# Mutations in a minibinder against a SiaC family protein

The target was a bacterial SiaC family regulatory phosphoprotein domain-containing protein.

Target sequence: MELLSRVASISSPAVYFDPENGQLTMSGESYPENTFEFYAPIIGWLKAFVAETDFAITLTLELAYLNTGSVKCLMDIFDLLEDAFQEGRQVLIIWRYHKKNSRALETAEEFSEDLMLPFQIEAL

Starting binder: MSRRRRARREIIYFRLAYRFAIDRLDMSPEVQEAARELERFLQEYDESGGDVDFLERNYPEMQRLVEIIERFAP

Backbone model:
Amino acid sequence: MELLSRVASISSPAVYFDPENGQLTMSGESYPENTFEFYAPIIGWLKAFVAETDFAITLTLELAYLNTGSVKCLMDIFDLLEDAFQEGRQVLIIWRYHKKNSRALETAEEFSEDLMLPFQIEAL
Amino acid sequence: MSRRRRARREIIYFRLAYRFAIDRLDMSPEVQEAARELERFLQEYDESGGDVDFLERNYPEMQRLVEIIERFAP
Repeated sequence: MELLSRVASISSPAVYFDPENGQLTMSGESYPENTFEFYAPIIGWLKAFVAETDFAITLTLELAYLNTGSVKCLMDIFDLLEDAFQEGRQVLIIWRYHKKNSRALETAEEFSEDLMLPFQIEAL
Repeated sequence: MSRRRRARREIIYFRLAYRFAIDRLDMSPEVQEAARELERFLQEYDESGGDVDFLERNYPEMQRLVEIIERFAP
């Protein structure tokens, strides 16, 4: 399957999902005008990656801002990874936030409360 | 997805929408009122111990409140 790579815009994060090693990254701000159009290919790529490979998955996120539409899409991504984790896949989520960004920290804490997969929250 | 799992996801979403609203310095009166109403729903849900029937009955109104909050976001 192909590399998923997107350059960041003002309103959408950079995405770099490497199918050859399971190192997946998203960084920047996320408030795309059409949330479904932006996230559906990302979710579809992840579904295929989980179904077609057995790599350990590390998803690293440095998201400075999210609108609520993006929050819903991230919940879908996290549920997909949680389901894979519950089926035995090695999964790690790393959430990075800048120390003055308490909103990003609080957002990560809300997401992690309902997940059993390893979820690391790191101050930068 | 089960009713309970969906309810937990939706409540996290509504909590984050509320938190995002109250952090805004430029809240219009319409956004302020929507945030207050959303807070009341969240408080009642918490006091019920996470009553799934309560959440399902009120989901359309809670979603409408989030739409108001987001319509005026920068």

All structures and outcomes here were predicted computationally, and none was tested experimentally.

## Arginine in place of Glu10

Glu10, in the binder's first helix, formed a salt bridge with the target's Lys72. With arginine there, predicted affinity fell below that of the parent sequence, the best design so far. Arg10 found no steady partner, probably because the charge reversal turned attraction to Lys72 into repulsion.

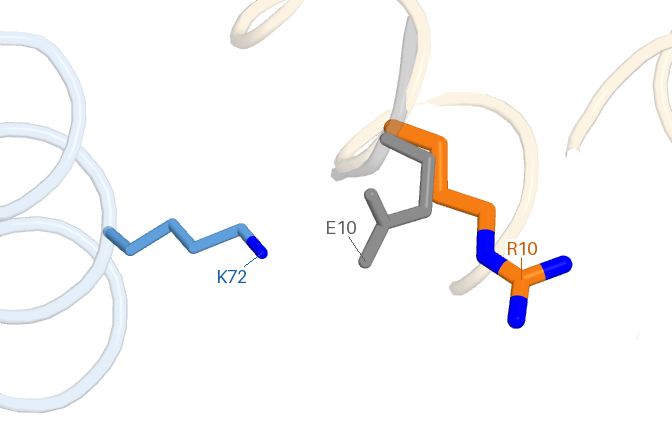
Arginine in place of Glu10 near Lys72, with the old side chain gray, the new one orange and the target blue. Dashes in these pictures mark polar contacts in a single prediction; the text goes by what most predictions agree on, which may be fewer bonds.

## Asparagine in place of Ile12, tryptophan in place of Leu16

In the first helix, Ile12 lay against the target's Met75 and Asp114, and Leu16 against its Val71, Thr107 and Glu110. The double mutant's predicted binding underperformed the parent's. It could not be placed reliably on the target. Added polarity at 12, added bulk at 16, or both could have been responsible.

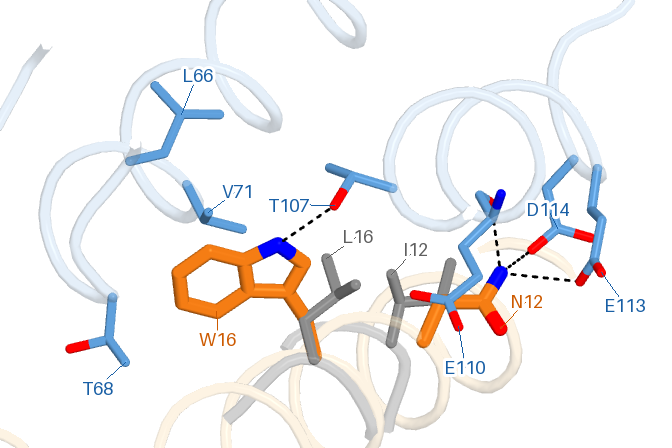
Asparagine at 12 and tryptophan at 16, with target residues including Val71, Thr107, Glu110 and Asp114.

## Asparagine in place of Ile12

This mutant changed only Ile12, the neighbor of the target's Met75 and Asp114. In the model it looked like a far worse binder than the parent, again with no dependable binding position. Asparagine was therefore harmful by itself, plausibly because its polar amide could not replace hydrocarbon packing against methionine. Without reliable structures, the double mutant's milder decline remained unexplained.

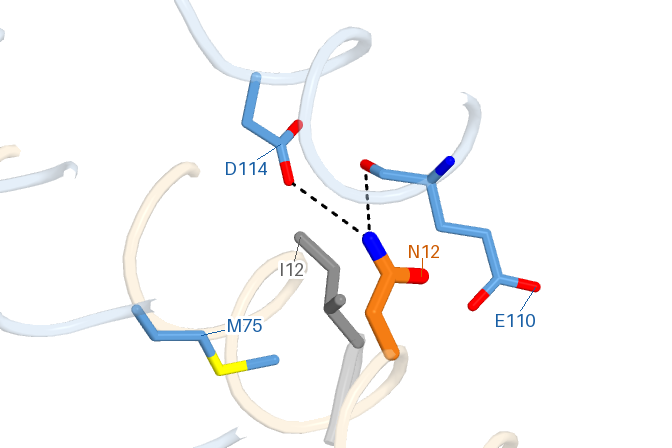
Asparagine in place of Ile12, with the target's Met75, Glu110 and Asp114.

## Leucine in place of Ala35

Ala35, in the binder's second helix, had no steady contact with the target. With leucine there, the binder was predicted to outperform the parent, and the mutation was kept. Leu35 made no contact either, but the binder's Ile12 and Arg15 gained contacts with the target's Glu110. Leucine may have adjusted packing between the binder's helices.

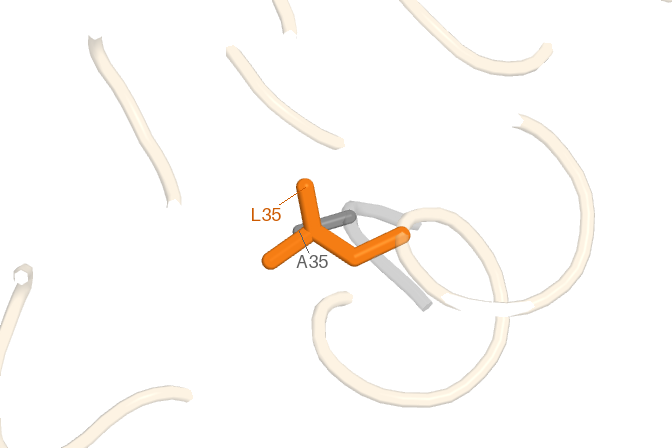
Leucine in place of Ala35, with no target residue close enough to draw.

## Leucine in place of Ala21

Ala21 sat in the first helix without a steady target partner. Leucine there diminished computed affinity, so the Leu35 design remained the parent. Leu21 reached the target's Thr68, but the binder's Phe20 lost Thr68 and Arg103 amid other shifts. The larger side chain may have disturbed its neighbor's fit.

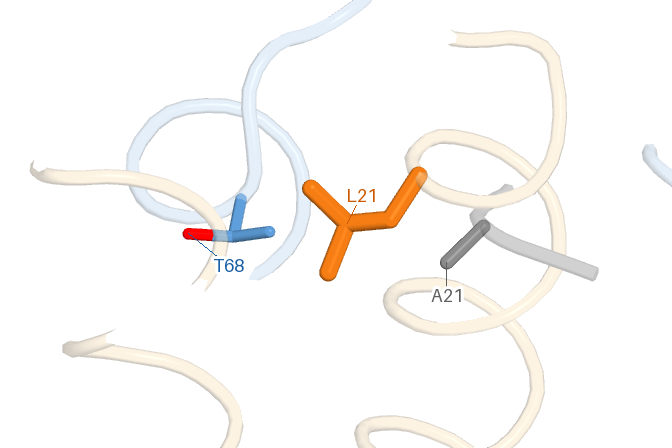
Leucine in place of Ala21, with the target's Thr68.

## Asparagine in place of Glu70

Glu70, in the binder's third helix, rested against the target's Thr68 and hydrogen-bonded to it. The asparagine mutant's predicted binding surpassed the parent's, and it became the new parent sequence. Asn70 kept a hydrogen bond to Thr68. A neutral amide may have suited this site because it costs less than a carboxylate to remove from water.

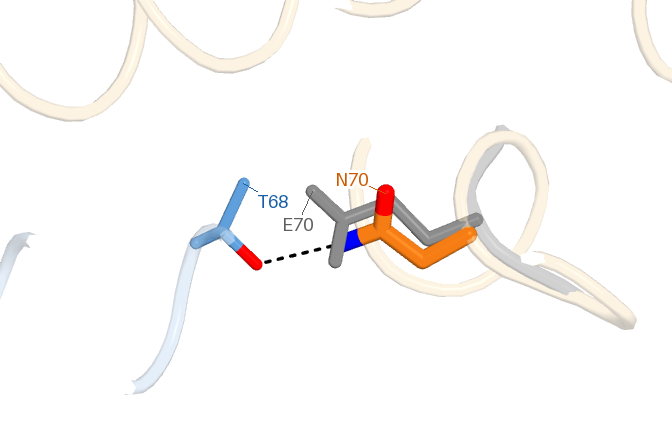
Asparagine in place of Glu70, with the target's Thr68.

## Lysine in place of Glu39

Glu39, in the second helix, had no lasting target contact. The lysine mutant looked neither better nor worse than the parent in the prediction and was not kept. Lys39 also stayed clear of the target, which probably explained why its charge mattered little.

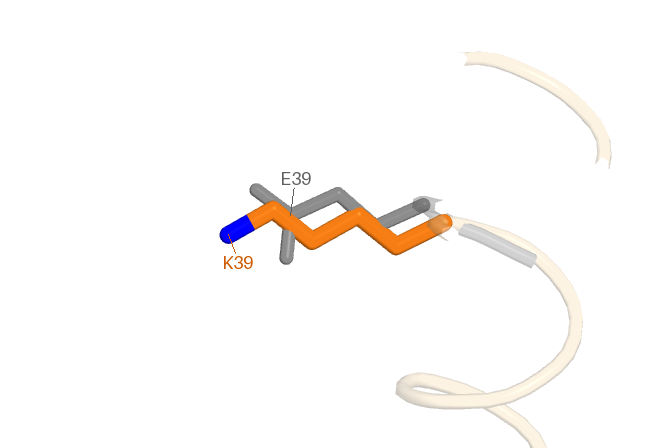
Lysine in place of Glu39, with no target residue near enough to show.

## Methionine in place of Arg9

Arg9, in the first helix, touched the target's Met75 and formed salt bridges with its Asp76 and Asp79. With methionine there, the binder was predicted to fall far short of the parent. Met9 lay against Met75 and Asp79, but the salt bridges vanished, and the binder's Ile12 lost Met75. This acidic patch apparently needed positive charge as well as a long side chain.

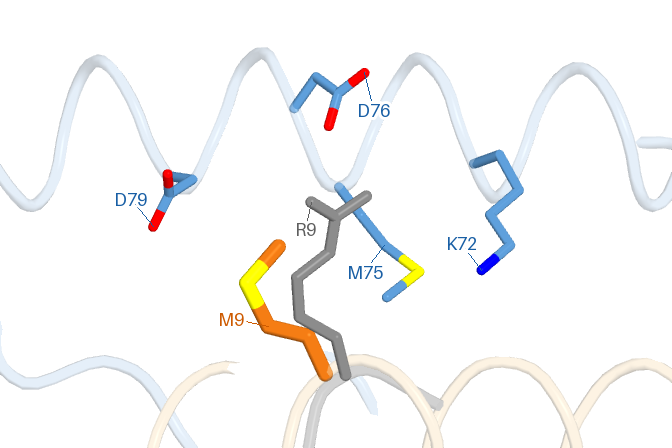
Methionine in place of Arg9, with the target's Lys72, Met75, Asp76 and Asp79.

## Valine in place of Pro74

Pro74, the binder's last residue, sat in a loop against the target's Tyr31. Valine retained the parent's predicted affinity, and proline stayed. Val74 touched the same tyrosine, suggesting that either small nonpolar side chain could serve.

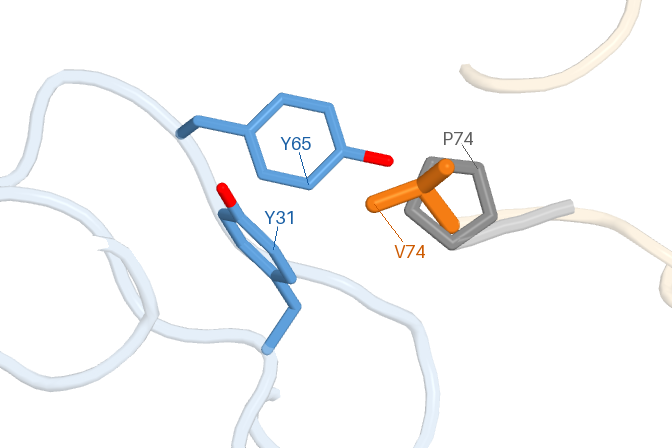
Valine in place of Pro74, with the target's Tyr31 and Tyr65.

## Leucine in place of Arg19

Arg19, in the first helix, leaned on the target's Glu110 and formed a salt bridge with it. The leucine mutant's computed binding exceeded the parent's, and the mutation was carried forward. Leu19 lay against the target's Glu106, while the binder's Phe20 gained the target's Tyr65 and Leu66. This packing may have outweighed the salt bridges lost by the binder's Arg19 and Arg5, especially as its Arg15 still paired with Glu110.

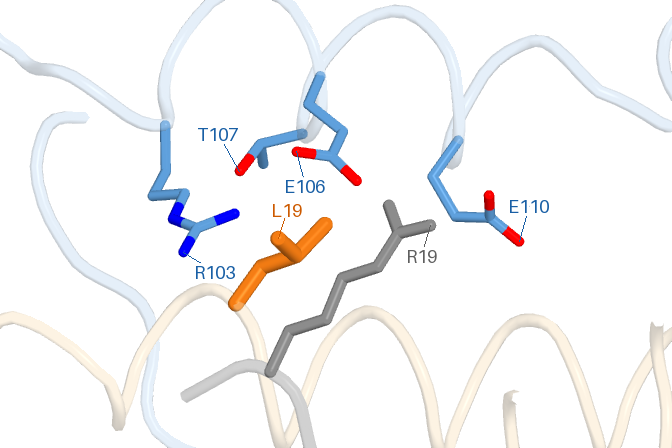
Leucine in place of Arg19, with the target's Arg103, Glu106, Thr107 and Glu110.

## Valine in place of Phe20

Phe20, late in the first helix, nestled among the target's Tyr65, Leu66, Val71, Thr107 and Phe111. In the model, the valine mutant looked about as good a binder as the parent, which was retained. Val20 reached only Leu66 and Val71, but the binder's Tyr13 gained Val71 and its Leu16 gained Met75. These neighbors may have compensated for the missing ring.

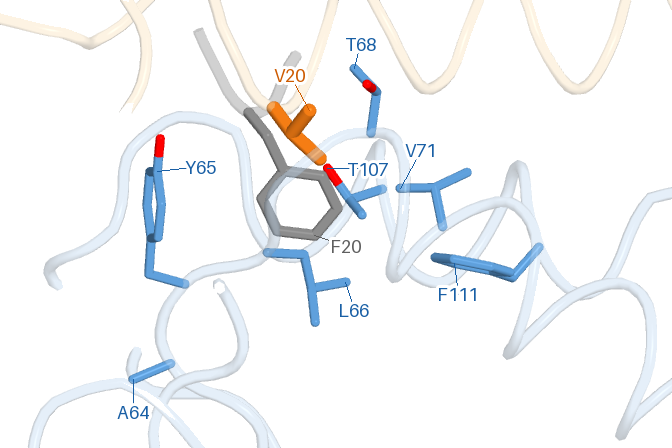
Valine in place of Phe20, with target residues including Tyr65, Leu66, Val71 and Phe111.

## Phenylalanine in place of Leu16

Leu16 now fitted against the target's Val71, Thr107, Glu110 and Phe111. With phenylalanine there, the binder was predicted to underperform the parent by a wide margin. No trustworthy arrangement of the complex emerged, as with the earlier mutant containing tryptophan here. The site probably lacked room for an aromatic ring.

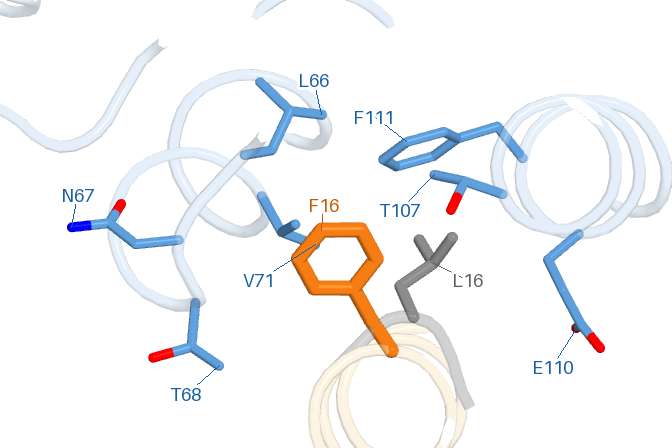
Phenylalanine in place of Leu16, with target residues including Val71, Thr107, Glu110 and Phe111.

## Phenylalanine in place of both Arg8 and Tyr18

In the first helix, Arg8 formed a salt bridge with the target's Asp114, while Tyr18 had no steady target partner. Predicted affinity declined, and both mutations were dropped. Phe8 lay against the target's Glu113 and Asp114 without offsetting their charge, and Phe18 made no contact. The lost salt bridge was a likely cause, although neither mutation was tried alone.

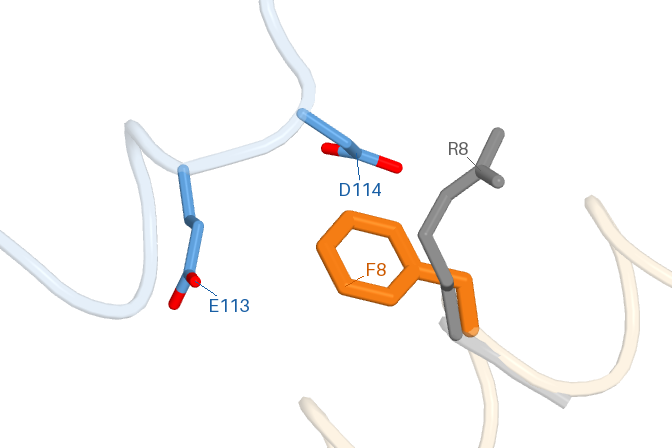
Phenylalanine in place of Arg8, with the target's Glu113 and Asp114.

## Glutamate in place of Phe20

Phe20 still occupied the largely nonpolar patch around the target's Leu66, Val71 and Phe111. The glutamate mutant's predicted binding lagged far behind the parent's. Glu20 touched only the target's Tyr65, to which it hydrogen-bonded. Since valine had been tolerated, the problem was probably a charge in hydrophobic surroundings rather than the loss of the ring.

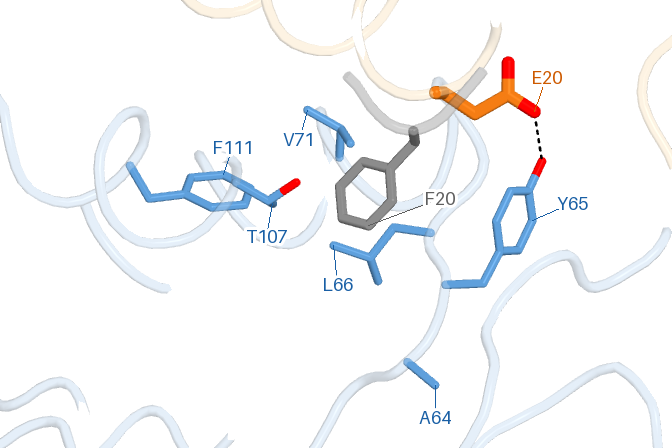
Glutamate in place of Phe20, with target residues including Tyr65, Leu66, Val71 and Phe111.

## Lysine in place of Arg15

Arg15, in the first helix, met the target's Glu110 through packing and a salt bridge. The lysine mutant was predicted to bind about as well as the parent, and arginine stayed. Lys15 kept the packing without the bridge, suggesting that a long, positive side chain nearby was sufficient.

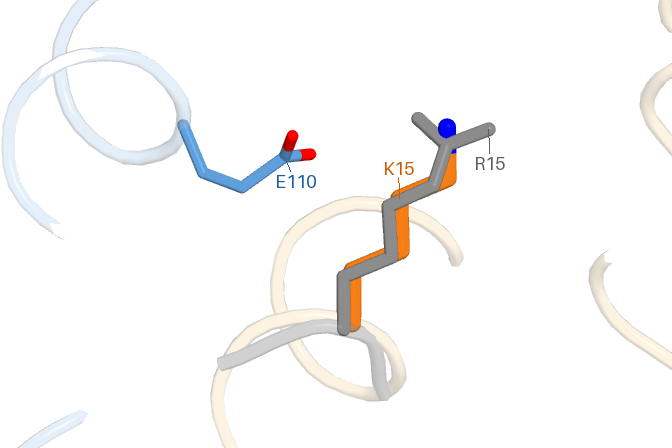
Lysine in place of Arg15, with the target's Glu110.

## Alanine in place of Val31, valine in place of Asp46

The binder's Val31 and Asp46, both in the second helix, lacked steady target contacts. With both mutations, the binder was predicted to outperform the parent, and both were kept. Neither new residue reached the target, though the binder's Arg24 gained the target's Tyr65, Arg8 settled against Asp114, and Arg9 lost its bridge to Asp76. The effect was presumably indirect and could not be assigned to either mutation.

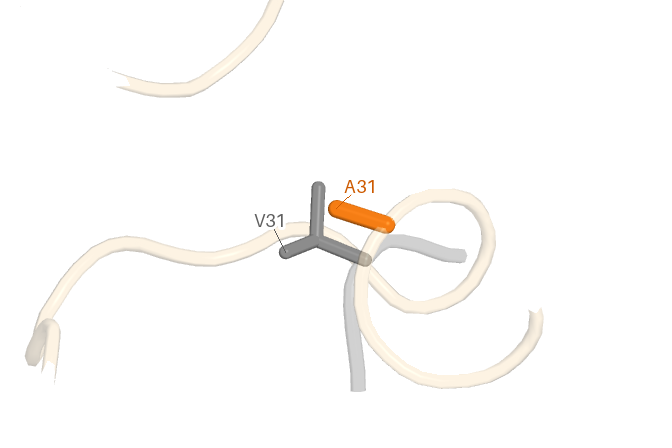
Alanine in place of Val31, with no target residue within drawing range.

## Threonine in place of Ile12, lysine in place of Gln32

Ile12 now touched the target's Met75, Glu110 and Glu113, while Gln32, in the second helix, had no steady target contact. Computed affinity fell, and the parent stood. Thr12 kept Met75 and hydrogen-bonded to Glu110 but lost Glu113, and Lys32 made no contact. As with asparagine, reduced nonpolar surface at 12 was a plausible cause, though Lys32 may have contributed.

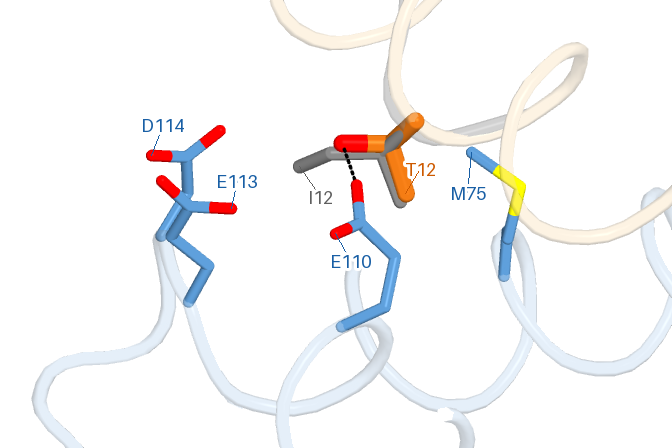
Threonine in place of Ile12, with the target's Met75, Glu110, Glu113 and Asp114.

## What the target wants from a binder

The best design carried Leu19, Ala31, Leu35, Val46 and Asn70. It was predicted to bind far better than the starting design, with a confidently modelled interface.

Final binder: MSRRRRARREIIYFRLAYLFAIDRLDMSPEAQEALRELERFLQEYVESGGDVDFLERNYPEMQRLVEIINRFAP

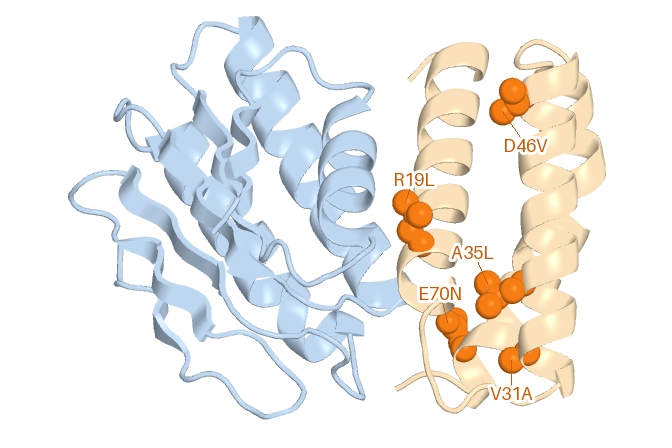
The final complex, with the target pale blue, the binder pale orange and side chains differing from the start as orange spheres.

The predictions favored a hydrophobic stripe along the binder's first helix: isoleucine at 12 against the target's Met75, leucine at 16 against its Val71 and Phe111, and phenylalanine or valine at 20 against its Leu66 and Val71. Leucine beat arginine at 19. The binder's Tyr13 also packed against the target but was never varied.

Beside this stripe, the models favored positive charge facing the target's acidic residues: Arg9 toward Asp79, probably Arg8 toward Asp114, and arginine or lysine at 15 toward Glu110. They also preferred a neutral hydrogen-bonding residue at 70 for the target's Thr68. Changes in the second helix helped without touching the target.

The predictions argued against polar residues at 12, aromatic rings at 16, negative charge at 20, extra bulk at 21, removing the charge at 9, and reversing it at 10 near the target's Lys72.